Side-chain swaps in a minibinder against a Halobacteriales acyl-CoA thioesterase

The surface this binder covers is a group of beta strands, a neighboring stretch of helix and the loops around them, with a mix of hydrophobic and charged side chains. It belongs to an acyl-CoA thioesterase from Halobacteriales, and the binder is a 63-residue miniprotein. Every structure and every verdict on binding here comes from computation, and none is measured.

Target sequence: MPTLLDSKAESRRLVLPAQANAIRTAHGGNVLKWMEQTGSMSAMHFCSGEVITAGFDRSRFHNPIPEGDIALIDAYVYEVGTSSMTIRVRCFHENHKTGERSLTSDAKMVSVAVDEDGQSVDVPDLSVETEAGKRLQDEALNAEN

Starting binder: MEYLKTFEKDNKIYKVYRAGKFNGLPLYRAEIFLVDDPDDEESFFHFVIKDGKIHRLGKDGLN

Computed backbone of the complex, before any changes:
Amino acid sequence: MPTLLDSKAESRRLVLPAQANAIRTAHGGNVLKWMEQTGSMSAMHFCSGEVITAGFDRSRFHNPIPEGDIALIDAYVYEVGTSSMTIRVRCFHENHKTGERSLTSDAKMVSVAVDEDGQSVDVPDLSVETEAGKRLQDEALNAEN
Amino acid sequence: MEYLKTFEKDNKIYKVYRAGKFNGLPLYRAEIFLVDDPDDEESFFHFVIKDGKIHRLGKDGLN
């Protein structure tokens, strides 16, 4: 049985001029696309298969990511249904010189496992064995509220 | 994805696209923007049309 921690995925992106808005911070639409991609990687690792995104809901904080700094994104599966996976996806501003991080977005994403014909398929049960995994699951459930 | 239409409801702008297939039905994506920030996508969901009604994909299949 795959664990919450086995499903962890991470990506980093340098915010380029083409990905920034008029005030030289990362455009929210680009951040959302990057978050969806990382969440999908987490879901694909969990189910060892292909997925589609059922939905994506996020909260944004008042700390946008400057052009030239890093969007650090992580994701993990914290709940499963029959063919669905619920993923927490977070985006941090990471200072490119110091590595200091601040949370800029926190999202709930639902993915559905599918075969090559787009038919839904069952996913494994989720195992949450360690105290670190249990803490992350509790944090994700509290963040839903 | 193929753009289909845009509409407004409750201070949100919805942009709808054909996104593929799911369980033998055409799959659609609705991208959501706030009217106050229409260039910055806020969220999205996928749905199918079944029996003339919109059904959002979710944790337990279709809603």

In the starting model, the binder's fourth strand pairs with a target strand, with backbone hydrogen bonds from binder F44 to target F56 and from binder H46 to target A54. Binder N23 hydrogen-bonds to target G118 and S120. Each candidate is built on the running best and compared with it. Swaps are always in the binder, and target residues are marked as such.

The first candidate is F22M+F45M. F22, on the second strand, rests on target I52, V112, V114 and S120, while F45 only grazes target A54 and G55. The pair is predicted to bind worse. M45 remains peripheral, M22 keeps only target V112 and S120, and binder K59 loses several contacts. A flexible chain may cover this patch less well than a ring, though either swap could be responsible.

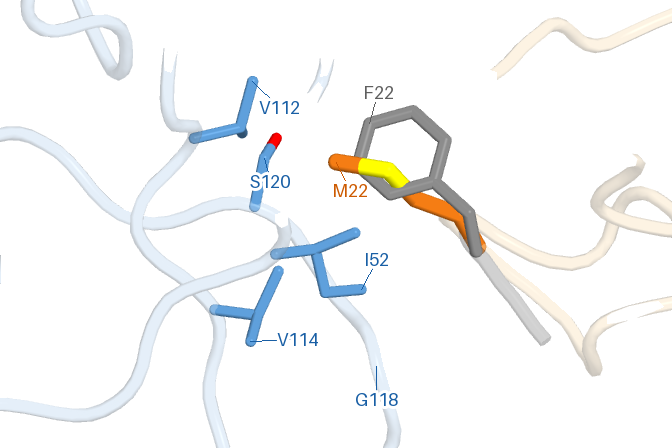
F22M beside target I52, V112, V114 and S120, with the old side chain gray, the new one orange and target residues blue. These views use one predicted model apiece and draw its polar contacts as dashes; some don't hold up in repeat predictions, and the text doesn't count them.

F22M+E41D combines the same swap with a shorter acid in the loop before the fourth strand. There E41 lies against target L32 and makes a backbone hydrogen bond to target R58. This is computed to be unfavorable, and no reliable binding arrangement emerges. Both methionine-22 candidates fall behind, which casts suspicion on that swap without isolating it.

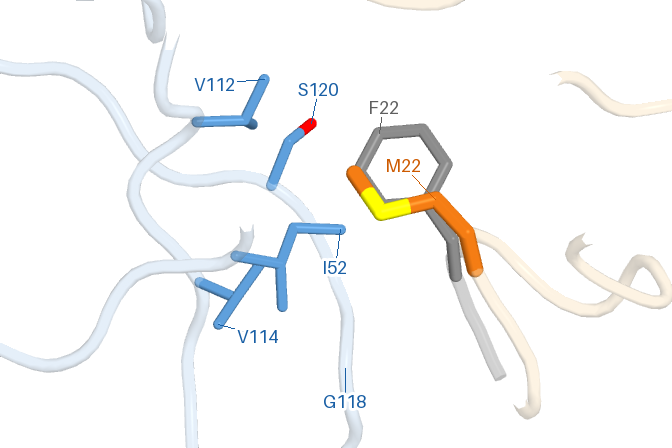
F22M with target I52, V112, V114 and S120.

E42Q neutralizes a fourth-strand residue that has a salt bridge to target R60 and a backbone hydrogen bond to target R58. Predicted binding is about the same, so E42 stays. Q42 only brushes target R58, and binder D40 now packs against target R60. The salt bridge seems dispensable, as exposed ion pairs often are.

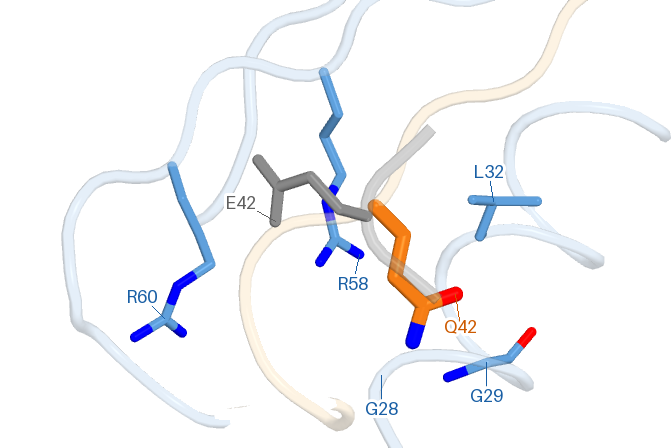
E42Q with target R58 and R60.

D39N alters a loop residue whose backbone hydrogen-bonds to target H27. The computed result is essentially unchanged. N39 has no persistent contact with the target, so neither the charge nor that bond appears to matter much.

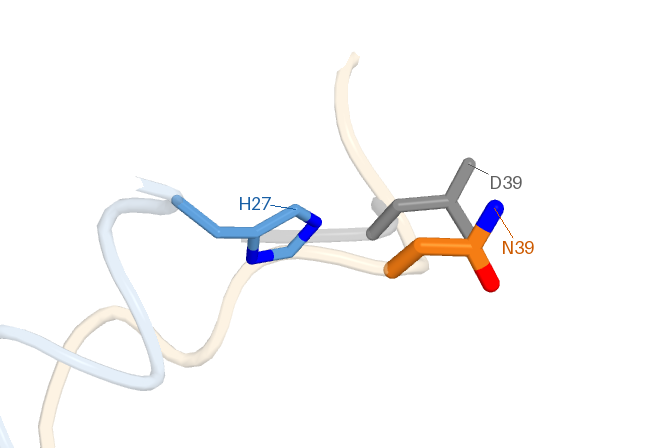
D39N next to target H27.

In L27I+E41K, a third-strand leucine that skims target I52 becomes beta-branched, and the glutamate on target L32 reverses its charge. The candidate is predicted to bind more weakly, and its placement is uncertain. A lysine could be repelled by target R58 and R60, but the isoleucine may also contribute.

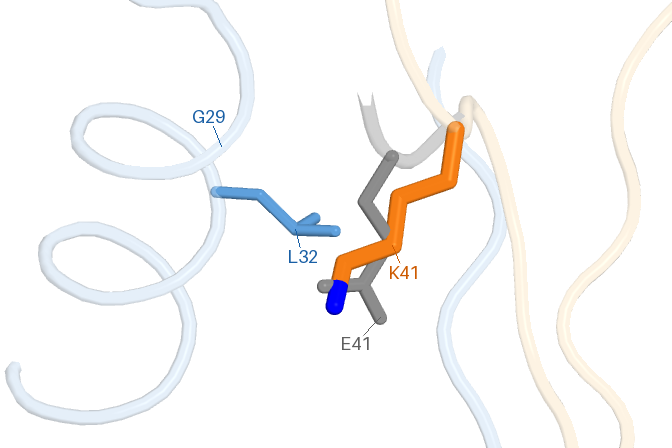
E41K with target G29 and L32.

F22Y+R29P+E42M adds a hydroxyl to the ring on the hydrophobic patch and replaces R29 and E42, which form salt bridges with target E36 and R60 respectively. It is predicted to bind far worse, with no trustworthy model of the complex. Proline is the natural suspect, because it lacks the backbone NH used in sheet pairing and could disrupt the third strand. The three swaps cannot be separated here, however.

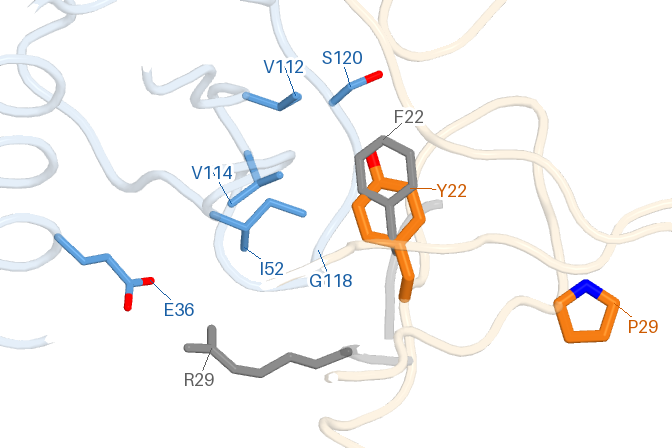
F22Y and R29P, with the variant laid onto the earlier design's pose, near target E36, I52, V112 and V114.

D39S+D40V removes two loop acids. D39 has its backbone bond to target H27, while D40 packs against target H27 and G28, hydrogen-bonds to the backbone of target G28 and G29, and pairs with target R60. The prediction hardly moves. S39 grazes target H27, V40 sits on target G28, and binder R29 loses its salt bridge. Binder D37 takes over the pairing with target R60, which may cushion the losses.

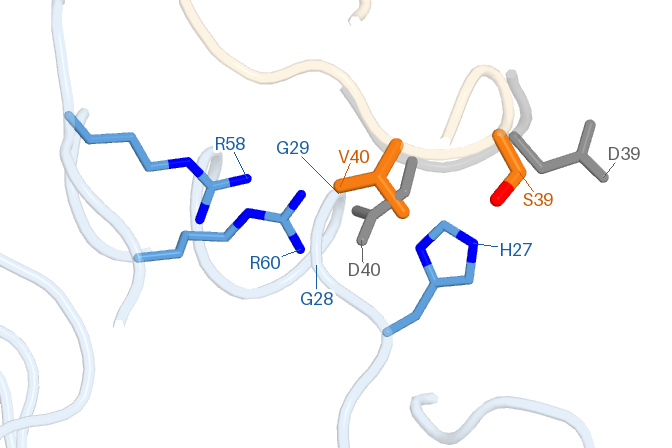
D39S and D40V with target H27, G28, G29 and R60.

K59L replaces a loop lysine that forms salt bridges with target E79 and E144, bonds through its backbone to target S84, and lies on target T86 and V110. It also sits near the like charge of target K108. Binding is predicted to stay about level, although L59 makes no lasting contact. Relief from that repulsion might offset the lost attractions. The starting design is still the running best.

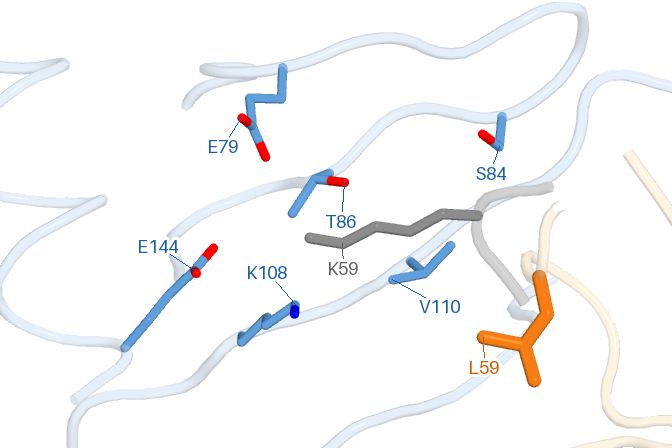
K59L with target E79, S84, T86, K108, V110 and E144.

F22Y+L27D changes both the ring on target I52, V112, V114 and S120 and the leucine at the edge of target I52. This candidate is predicted to bind better and becomes the running best. Y22 covers the same residues as before, and D27 still only skims target I52. Elsewhere, binder F44 gains packing on target G55, binder H46 on target A54, and binder D37 pairs with target R60, while some polar contacts disappear. A small shift in how the binder sits could be the cause.

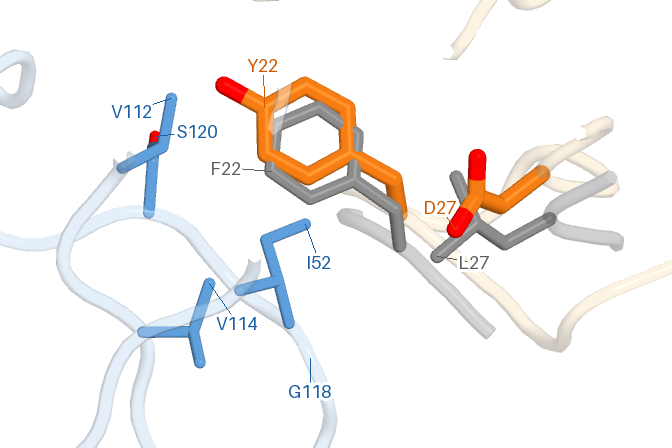
F22Y and L27D with target I52, V112, V114 and S120.

Y22F takes the hydroxyl back off the ring on that patch, leaving D27 in place. It is computed to be neutral, and Y22 is kept. Phenylalanine makes the same contacts, so the two rings look interchangeable. That points to L27D as the source of the previous gain, though its own contacts do not explain why.

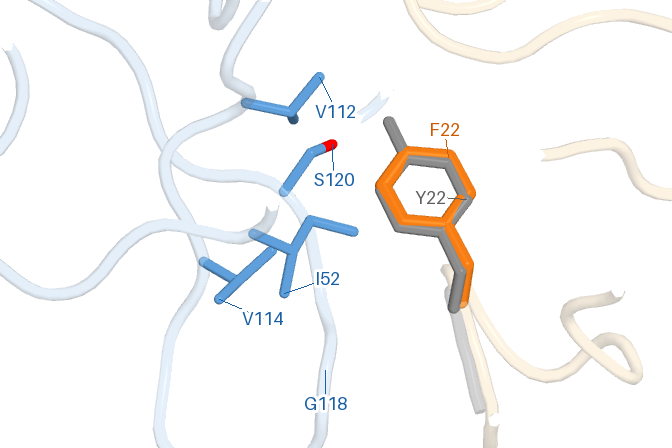
Y22F with target I52, V112, V114 and S120.

D27G+D40T replaces the aspartate bordering target I52 and the one that now hydrogen-bonds to target H27 and G28 and pairs with target R60. The combination is computed to be strongly unfavorable, and the binder finds no dependable position. Since valine was tolerated at 40 earlier, a glycine loosening the third strand is the more plausible cause, but it is not tested alone.

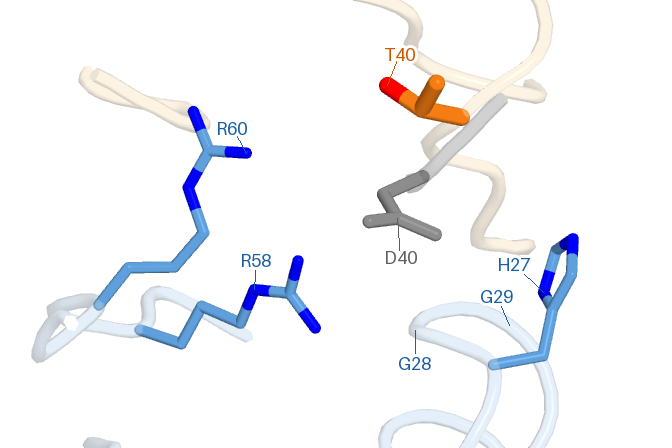
D40T with target H27, G28 and R60.

V16I+N63Q lengthens two side chains. V16, on the second strand, has no consistent target contact, and the terminal N63 lightly touches target T82, S83, S84 and V112. No real difference in binding is predicted, and the swaps are dropped. Neither new residue engages the target, as fits conservative changes outside the main interface.

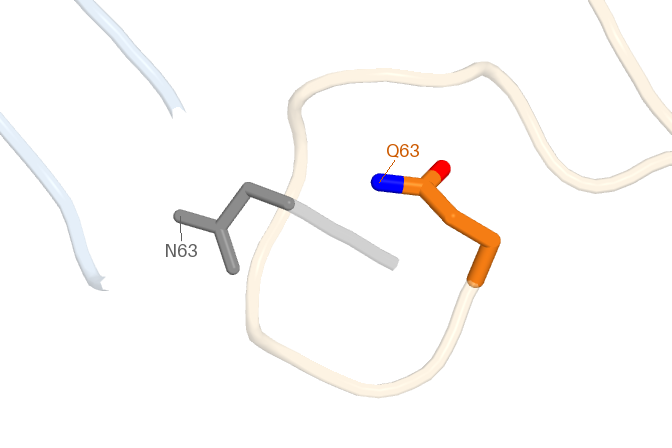
N63Q, with the old binder laid onto the new pose and no target residue close enough to draw.

D39E extends an acid that by now just brushes target H27. Predicted binding again holds steady, and D39 stays. E39 makes no stable contact, so after asparagine, serine and glutamate this position looks permissive.

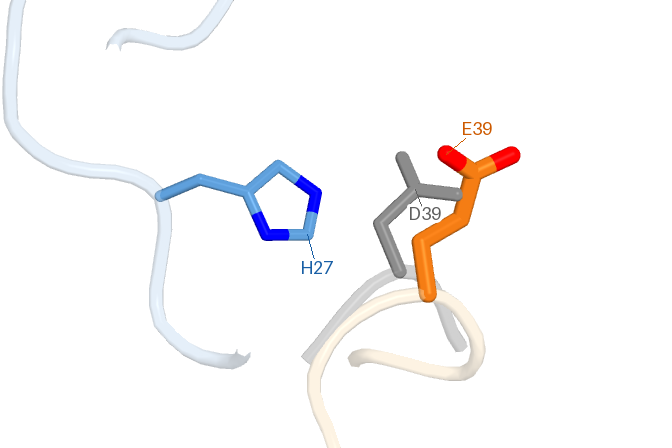
D39E next to target H27.

E41M puts an uncharged side chain in place of the glutamate that rests on target L32 and bonds through its backbone to target R58. The swap is predicted to bind more tightly and joins the running best. M41 keeps both contacts, although binder F44 comes off target L32 and binder D40 loses its bond to target G28. Methionine probably suits a leucine neighbor better than a carboxylate, which is costly to shield from water. That would also fit the setbacks of the candidates carrying aspartate or lysine here.

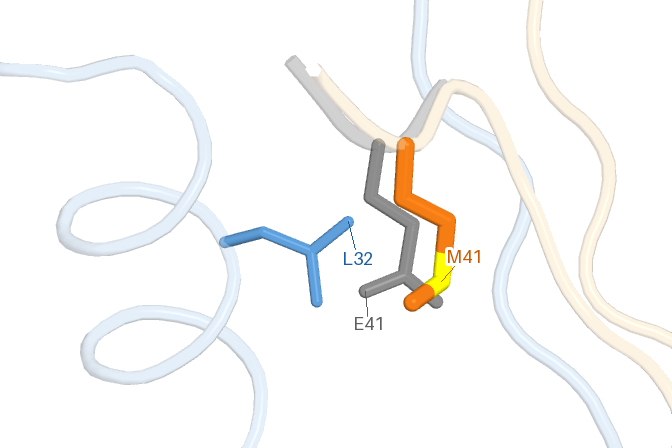
E41M against target L32.

Y22K+L34Q+S43T changes the ring on the hydrophobic patch, a leucine that grazes target R60, and a serine packed against target D57. It is predicted to bind much more weakly, and the modelled complex is too uncertain to read. Placing a charge among the target's isoleucine and valines is a likely penalty, though the other swaps may add to it.

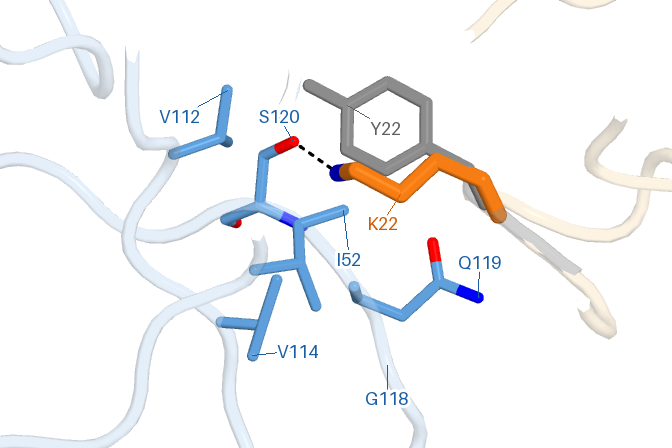
Y22K with target I52, V112, V114 and S120.

Y22F+D27L+E42Q restores two starting residues and revisits the glutamine. Going in, Y22 covers its usual patch, D27 has no regular contact, and E42 pairs with target R60. The result is computed to be favorable, and all three swaps carry forward. Q42 makes a backbone-to-backbone hydrogen bond with target R58. Binder L27, H46 and L57 pack on target I52 as F22 leaves it, and binder F44 replaces M41 on target L32. The salt bridges to target R60 are gone, so better strand pairing and packing may outweigh them. Since E42Q alone was neutral and L27D helped earlier, these effects appear to depend on context, perhaps on M41.

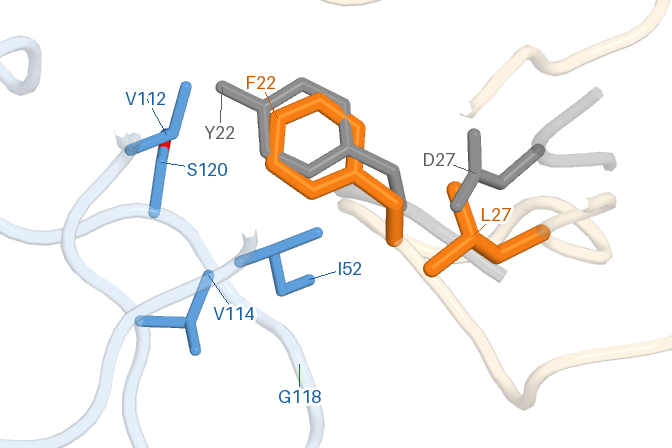
Y22F and D27L with target I52, V112, V114 and S120.

F22V+F44T+K59W touches three separate areas. F22 lies on target V112, V114 and S120, and F44 spans target L32, E36, T53, G55 and F56. K59 contacts target E79, S84 and V110. The candidate is predicted to bind far worse and yields no credible binding mode. Shrinking both rings would remove much of the hydrophobic packing, and tryptophan may fit poorly, but the blame cannot be divided.

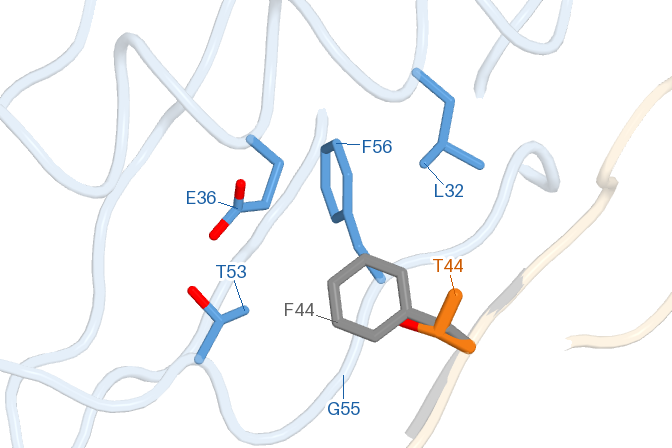
F44T, with the variant laid onto the earlier design's pose, near target L32, E36, T53, G55 and F56.

K59Y changes only the lysine that pairs with target E79, bonds to target S84 and rests on target V110. On its own, it is computed to be highly unfavorable. Y59 holds no steady contact, and binder L27 and H46 leave target I52 as F22 returns to it. Leucine was tolerated in the starting design, so lost charge is an incomplete explanation. The bulky ring may disturb the fit, or this version may rely more on lysine.

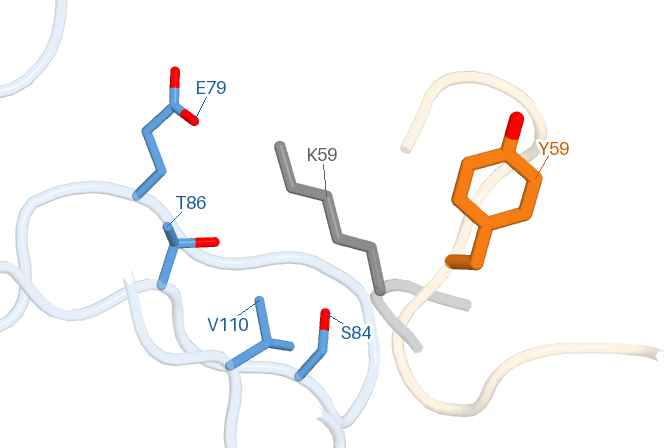
K59Y with target E79, S84, T86 and V110.

K21R+F22I alters a lysine that skims target D117 and G118, along with the ring on target V112, V114 and S120. Much weaker binding is predicted. R21 just reaches target G118, and I22 makes only glancing contact with target I52, V114 and G118. Isoleucine is hydrophobic but probably lacks the reach and flat face this patch favors, although the arginine's share is unknown.

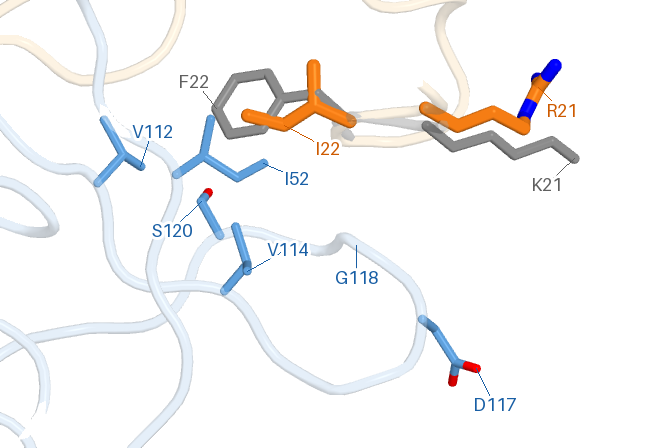
K21R and F22I with target I52, V112, V114, D117 and G118.

The best design overall comes from the Y22F+D27L+E42Q candidate. With positions 22 and 27 back where they began, it differs from the start only by E41M+E42Q. It is predicted to bind far better than the start, and its interface is modelled with confidence.

Final binder: MEYLKTFEKDNKIYKVYRAGKFNGLPLYRAEIFLVDDPDDMQSFFHFVIKDGKIHRLGKDGLN

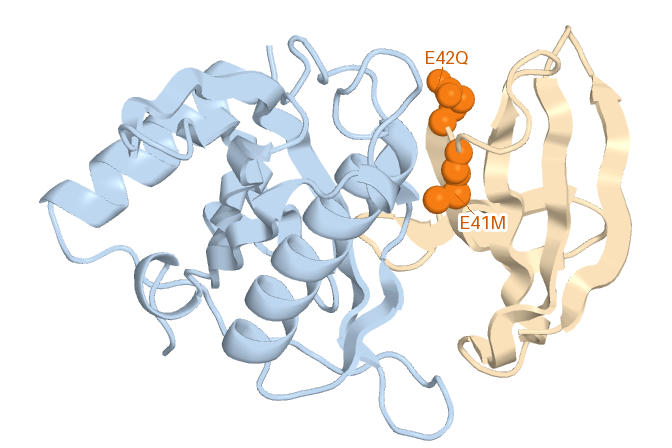
The whole final complex, with the target pale blue, the binder pale orange and the side chains that differ from the start as orange spheres.

For this target, the predictions favor a binder that pairs with the exposed strand, using the backbones of binder Q42, F44 and H46 against target R58, F56 and A54. F44 also spans the target's strand and helix, while N23 holds the target's G118 and S120. These two are worth keeping on structural grounds, since neither is swapped alone. Position 22 appears to need phenylalanine or tyrosine over target V112 and V114. Every candidate with a nonaromatic residue there is predicted to bind worse, though each carries other swaps.

The predictions also favor uncharged methionine at 41 with glutamine at 42, and in that setting leucine at 27 joins H46 and L57 around target I52. Lysine is the safest choice at 59, near target E79. Position 39 is permissive, and salt bridges to target R60 seem optional. The things to avoid are an aromatic ring at 59 and, more tentatively, a charge at 41, a small side chain at 44, and proline or glycine in the binder's third strand.